# Reshaping a nanobody against a DUF3848 protein

Our target was a DUF3848 domain-containing protein from Roseburia sp. 1XD42-69, possibly just one domain of it: MNYQEYRQSLNQRLTDKVQRELSSFREEMQAKMPQEIYDAAYQIAMKEEIADCFSNADYSPQAAKALMKSPNLLQDVYEEFQPFRLEMYGTGCE

Our starting binder was this nanobody: QVQLVESGGGSVQPGGSLRLSCVVSGYTVSDSPSGWFRQVPGKGLEWVSGIAERFYFTYYADSVKGRFTISQDNAKNTVYLQMNSLKPEDTAMYYCAAAIKDEETGPRQAYWGKGTQVTVSS

The predicted pose of the binder on its target:
Amino acid sequence: MNYQEYRQSLNQRLTDKVQRELSSFREEMQAKMPQEIYDAAYQIAMKEEIADCFSNADYSPQAAKALMKSPNLLQDVYEEFQPFRLEMYGTGCE
Amino acid sequence: QVQLVESGGGSVQPGGSLRLSCVVSGYTVSDSPSGWFRQVPGKGLEWVSGIAERFYFTYYADSVKGRFTISQDNAKNTVYLQMNSLKPEDTAMYYCAAAIKDEETGPRQAYWGKGTQVTVSS
Repeated sequence: MNYQEYRQSLNQRLTDKVQRELSSFREEMQAKMPQEIYDAAYQIAMKEEIADCFSNADYSPQAAKALMKSPNLLQDVYEEFQPFRLEMYGTGCE
Repeated sequence: QVQLVESGGGSVQPGGSLRLSCVVSGYTVSDSPSGWFRQVPGKGLEWVSGIAERFYFTYYADSVKGRFTISQDNAKNTVYLQMNSLKPEDTAMYYCAAAIKDEETGPRQAYWGKGTQVTVSS
């Protein structure tokens, strides 16, 4: 396997990992009552966006391997940016 | 005390470029995610870009993808937004922000700069 094939393989595995984490989150949301889903609107939107970002990225093998060590990478990234939540919904246009 | 200070704003013609800088004091940029937001008077804030270096993660709003690049220089404790191919629609006050832990085990809190004006017009 040459470097470019190796790099592409690692990026695909990372994408697959984050997609599985997103699928698990979606299943959790589908089990909730409608009011609970309404209250989680920001988290749903953010996790969909984060997963899309990972799918479109092209990481070095070292970065991809480091990211694959997280038990729930999607959750970790969501929690990093969660404090910006109020600015997206509290001050947004309607 | 945490401070974020933006600079690099100004007036340019459409198609021009600017680089915004956010110099941070009171914490280390490599330890916290950072973002750029913008606001047109009378409208809400728009999340333009974000970076969490420890997760090798960058975010861009669809309206700026391919034109803007977020980065940081840990030695200078500075976050940048390189803005290329600027459009009149990019005219706004630009703010840098960071999500910082005030305590080792506590939640992150958002801290904001005062903003720098970007104006794109003929």

Every structure and every outcome here came from computation, not measurement. Residues are numbered sequentially along each chain, not by an antibody scheme.

The site was almost entirely helical. The target offered a hydrophobic surface including I50, C53, F54, L67, V77, F81, F84 and M88, alongside acidic residues such as E49, E80 and E87. The nanobody covered one part with F55, Y56 and F57 of CDR2, and another with CDR3 and the framework residues F37, L45, W47 and W112. Keep in mind that both chains had a Y59.

## 1. Q109->S

The predicted effect of Q109->S on binding was essentially nil, so the starting design stayed. This CDR3 glutamine only grazed the target's P83, and the shorter serine did the same. At the rim of an interface, trading one polar side chain for another probably changes little.

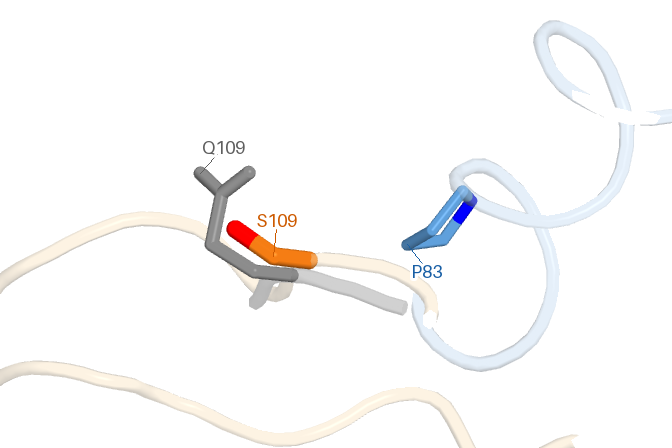
Q109->S beside the target's P83, with the old side chain gray, the new one orange and the target blue. Dashes in these pictures mark polar contacts in a single prediction; a bond that most other predictions lack is treated as absent in the text.

## 2. A99->D

For A99->D, predicted binding showed a gain, and this mutant became the best design so far. In CDR3, alanine had rested on the target's P83 and F84, while aspartate kept only F84. The binder's W47 traded the target's M46 and F84 for R85, its Y59 reached C53, and its F55 left L73. Aspartate formed no salt bridge, and these contacts did not explain the gain.

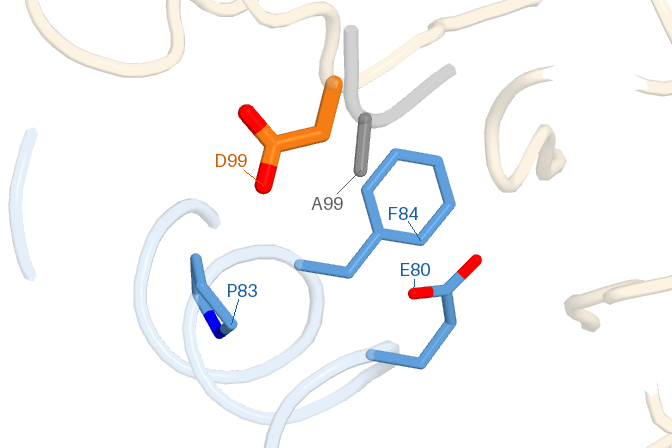
A99->D with the target's E80, P83 and F84.

## 3. S34->M/A52->I

S34->M/A52->I was expected to leave binding about as it was, and we did not keep it. In CDR1, methionine lost serine's faint touch on the target's F84. In CDR2, isoleucine lay against the target's E80 and F81, just as alanine had. The binder's R108 gained a salt bridge to E80, but its Y59 lost E49 and C53. The added bulk found no new partners, though opposing effects could have cancelled.

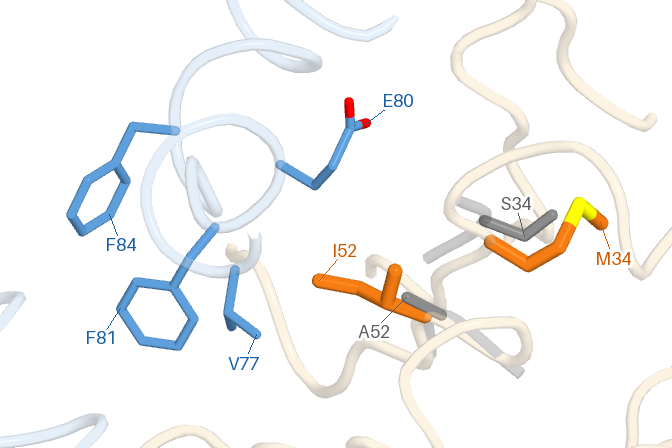
S34->M/A52->I with the target's V77, E80, F81 and F84.

## 4. P33->H

With P33->H on the binder, predicted binding fell far below the best design so far. The CDR1 proline had simply leaned on the target's E80. Histidine hydrogen-bonded to both the side chain and backbone of E80 and also reached P83 and F84, while the binder's F55 and R108 gained contacts too. So a richer set of contacts came with a poorer result. Perhaps the ring crowded a tight space.

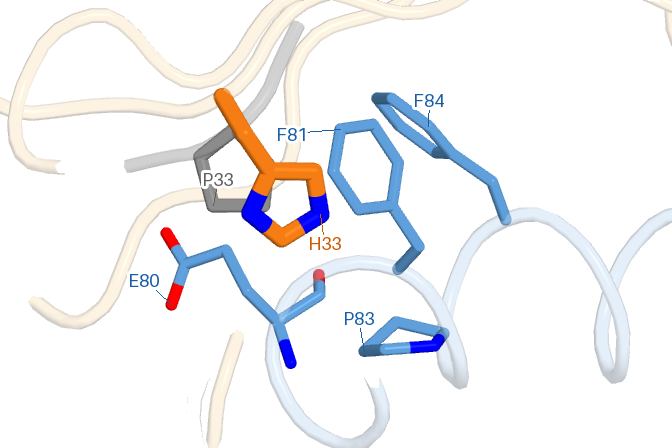
P33->H with the target's E80, F81, P83 and F84.

## 5. S34->I

The prediction for S34->I was unfavorable. Isoleucine, like serine, hardly reached the target's F84, and the binder's W47 lost its contact with R85. Methionine had been tolerated here alongside A52->I, so size alone was an unlikely explanation. Isoleucine branches close to the backbone, which may have disturbed the base of CDR1.

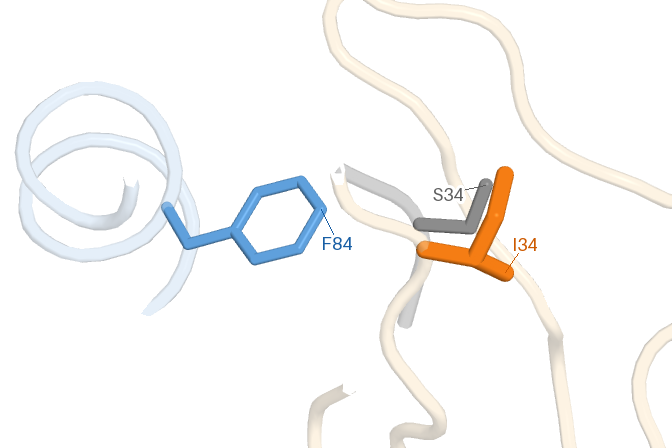
S34->I beside the target's F84.

## 6. G50->R/F55->H

When G50->R/F55->H was modelled, binding showed a large loss, and no reliable binding pose emerged. Both positions lay in CDR2. Glycine had sat just within reach of the target's F81, and phenylalanine had covered L67, D76, V77 and E80. A long, charged side chain beside F81 could have done the damage, as could a more polar ring against L67 and V77. This pair could not tell us which.

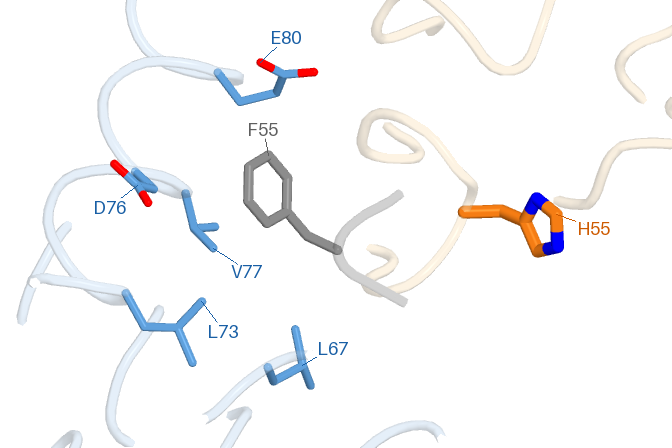
F55->H laid onto the earlier design's pose, with the target's L67, L73, D76, V77 and E80.

## 7. Y56->M

Y56->M was expected to weaken binding sharply, and the complex could no longer be placed with confidence. This CDR2 tyrosine had nestled against the target's Y59, A63 and L67, with a backbone hydrogen bond to that same Y59. Methionine could in principle make a backbone bond too, so the likelier loss was the broad, rigid ring, which may have held the loop in position.

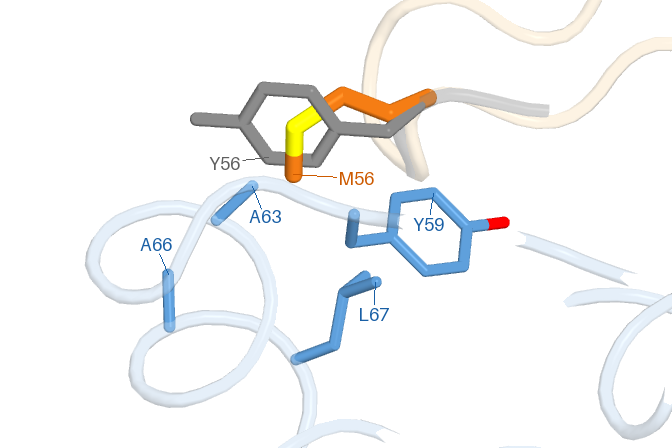
Y56->M with the target's Y59, A63, A66 and L67.

## 8. Y56->I/F57->L

With Y56->I/F57->L on the binder, predicted binding was far down, again without a trustworthy pose. Besides removing the tyrosine, this mutant took away the phenylalanine that had sat among the target's I50, C53, F54, V77 and F81. Both replacements were hydrophobic, which suggested that greasiness was not enough without the right size and shape. The blame could not be divided between them.

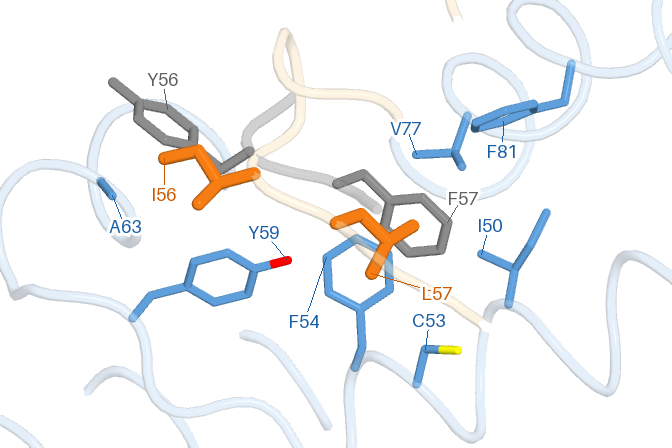
Y56->I/F57->L with the target's I50, C53, F54, Y59, A63, V77 and F81.

## 9. F57->N

The computed effect of F57->N on binding was strongly unfavorable, with no dependable pose. Here position 57 changed alone. Think about what surrounded it: the target's I50, C53, F54, V77 and F81. A small amide would presumably leave that hydrophobic pocket underfilled and find little to hydrogen-bond with.

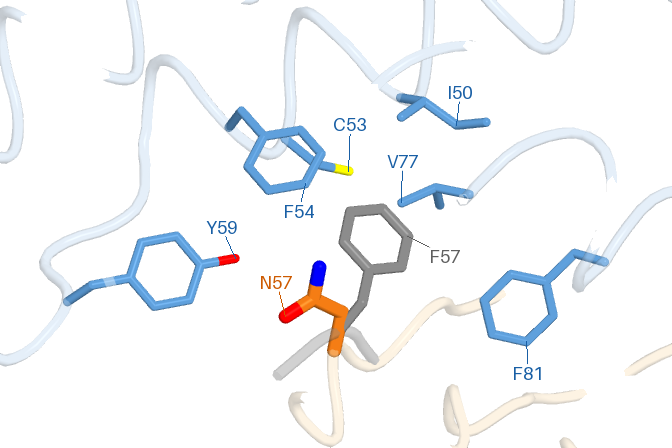
F57->N laid onto the earlier design's pose, with the target's I50, C53, F54, Y59, V77 and F81.

## 10. P33->A/D99->A

Modelled binding for P33->A/D99->A showed a gain, making this the best design so far. Alanine at 33 met the target's F81 as well as E80, and the restored alanine at 99 recovered P83 while keeping F84. The binder's W47 moved from R85 back to F84, F55 regained L73, and R108 settled against E80.

Notice that this mutant differed from the start only by P33->A, so that substitution was an improvement on the original sequence. A small side chain without proline's ring may have let CDR1 sit closer. What the reversal at 99 contributed remained unclear.

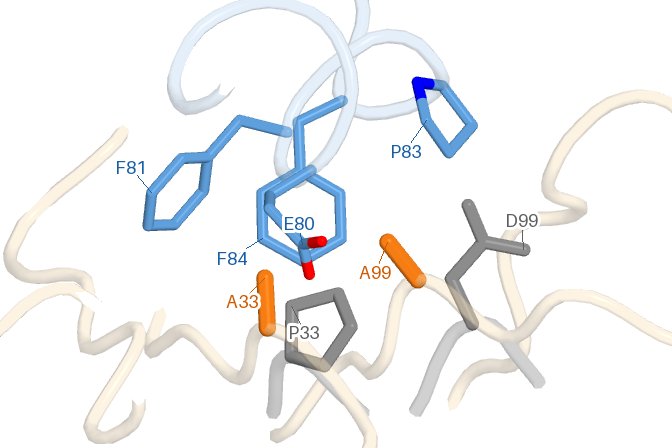
P33->A/D99->A with the target's E80, F81, P83 and F84.

## 11. G50->A

G50->A was expected to weaken binding greatly. The new methyl group pressed on the target's F81, which glycine had only brushed, and the binder's Y59 gained a hydrogen bond to E49. But the binder's W47 lost both F81 and F84. Apparently even a methyl group here was enough to unsettle the neighboring packing.

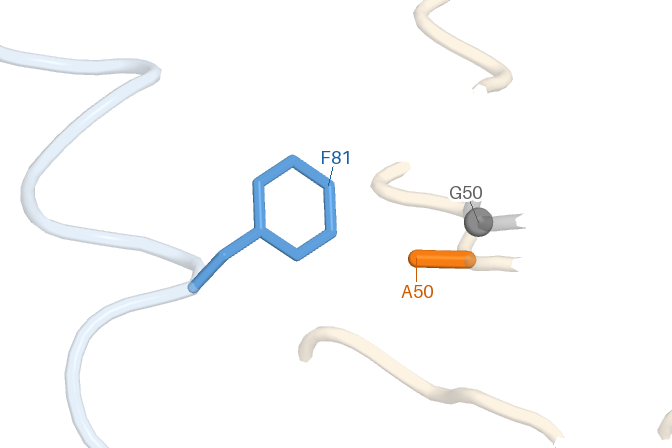
G50->A beside the target's F81.

## 12. Y59->W

With Y59->W on the binder, predicted binding went up, and this became the best design so far. The CDR2 tyrosine had lain against the target's E49 alone. Tryptophan kept that contact and spread across M46, I50, C53, F81 and M88, so its larger ring system seemed to cover hydrophobic surface that tyrosine had missed.

The binder's W47 lost F81 and F84 here too, so that loss alone could not account for the G50->A result. Meanwhile the binder's F37 gained M88, A52 gained E80, and W112 gained F84.

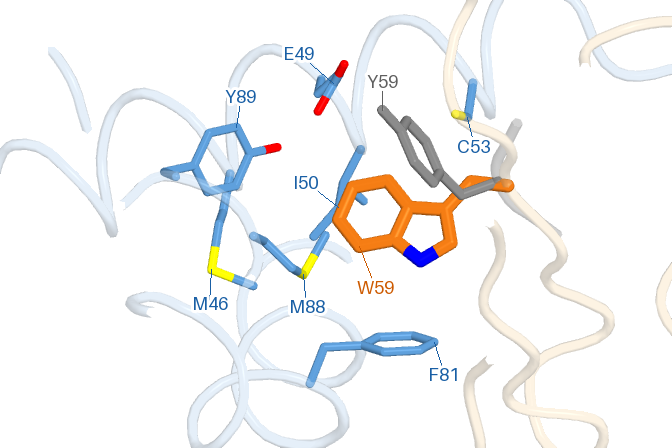
The binder's Y59->W with the target's M46, E49, I50, C53, F81, M88 and Y89.

## 13. A33->V

The prediction for A33->V was strongly unfavorable. Valine touched the same target residues as alanine, E80 and F81, and the only contact lost was between the binder's A52 and E80. That hardly explained so large a drop. Taken with histidine and proline, though, it suggested that this position had little room for bulk.

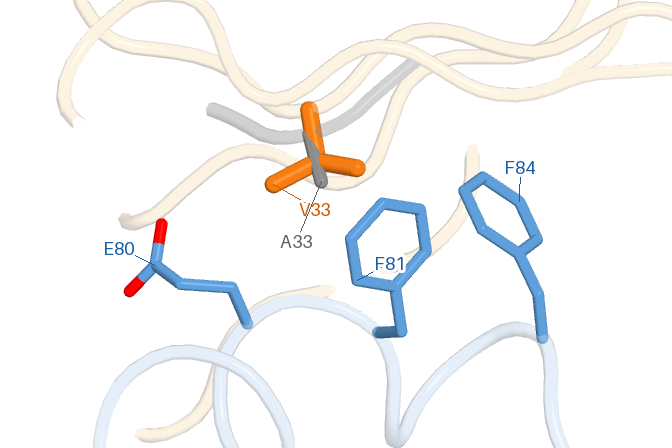
A33->V with the target's E80, F81 and F84.

## 14. R54->G

For R54->G, computed binding showed a large loss. This CDR2 arginine had formed a salt bridge with the target's E80 in the starting design, but by now it only skimmed that residue. Glycine made no lasting contact, and the binder's F37, A52 and W112 lost M88, E80 and F84, respectively. Arginine may have supplied useful positive charge near an acidic surface, or glycine may have made the loop too flexible.

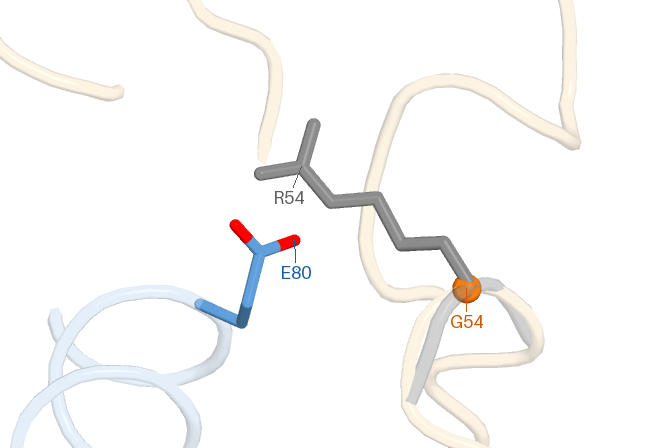
R54->G beside the target's E80.

## 15. G50->V

G50->V was expected to weaken binding severely. Valine reached the target's F81 and F84, more than glycine had, but the framework contacts rearranged. The binder's F37 and L45 left E87, F37 also left M88, F37 and W47 met L86, and Y60 met G92. As with alanine, a side chain at 50 seemed to interfere with the fit around it.

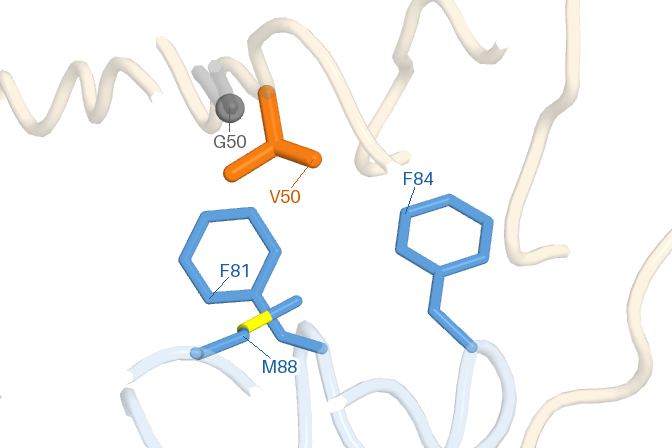
G50->V with the target's F81, F84 and M88.

## 16. F55->D/F57->W

With F55->D/F57->W on the binder, predicted binding dropped steeply, and no convincing pose was found. F55 had spanned the target's L67, L73, D76, V77 and E80, so aspartate would bring negative charge to both hydrophobic and acidic neighbors. Tryptophan at 57 might have overfilled the pocket between the target's I50, F54 and F81. Either substitution could have been responsible.

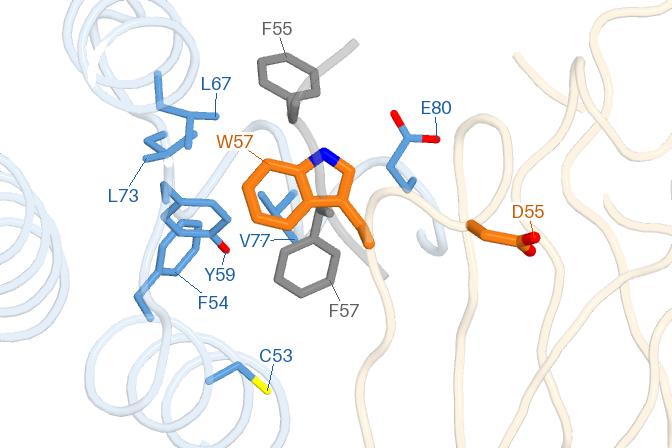
F55->D/F57->W with the target's C53, F54, Y59, L67, L73, V77 and E80.

## 17. G50->Q/R54->H

The modelled effect of G50->Q/R54->H on binding was strongly unfavorable. Glutamine lay against the target's F81 and histidine hydrogen-bonded to E80, where the old residues had made only glancing contact. Among other shifts, the binder's A33 gained a backbone hydrogen bond to E80 but lost F81, F37 lost E87, and W47 lost M88. The result fitted crowding at 50, although the loss of arginine could also have mattered.

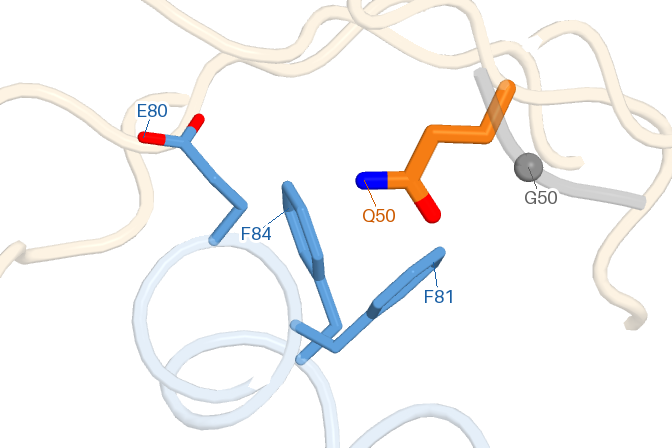
G50->Q with the target's E80, F81 and F84.

## What this target wanted

The best design overall came from mutant 12 and differed from the start only by P33->A/Y59->W. It was predicted to bind far better than the start, with a confidently modelled interface: QVQLVESGGGSVQPGGSLRLSCVVSGYTVSDSASGWFRQVPGKGLEWVSGIAERFYFTWYADSVKGRFTISQDNAKNTVYLQMNSLKPEDTAMYYCAAAIKDEETGPRQAYWGKGTQVTVSS

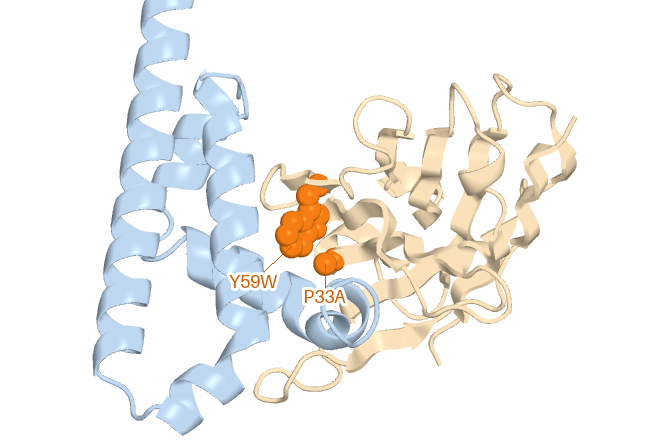
The final complex, with the target pale blue, the binder pale orange and the side chains that differ from the start as orange spheres.

So what should you take away? The predictions favored an aromatic CDR2 on the target's hydrophobic surface: Y56 against the target's Y59, A63 and L67, F57 in the pocket around I50, F54 and V77, and W59 reaching from M46 to M88. F55 on the target's L67 and L73 probably belonged with them, though it was never changed alone.

Near the target's E80 and F81, the predictions favored small binder residues, alanine at 33 and glycine at 50, along with keeping arginine at 54. The binder's R108 formed a salt bridge to E80, and its framework F37, L45, W47 and W112 together covered F84, E87 and M88, but none of these was varied. Positions 99 and 109 appeared more forgiving.

The predictions argued against removing the CDR2 rings, adding bulk at 33 or any side chain at 50, and placing isoleucine at 34 or glycine at 54. Extra contacts did not make up for apparent crowding. Added size paid off at the binder's position 59, where hydrophobic target surface lay within reach.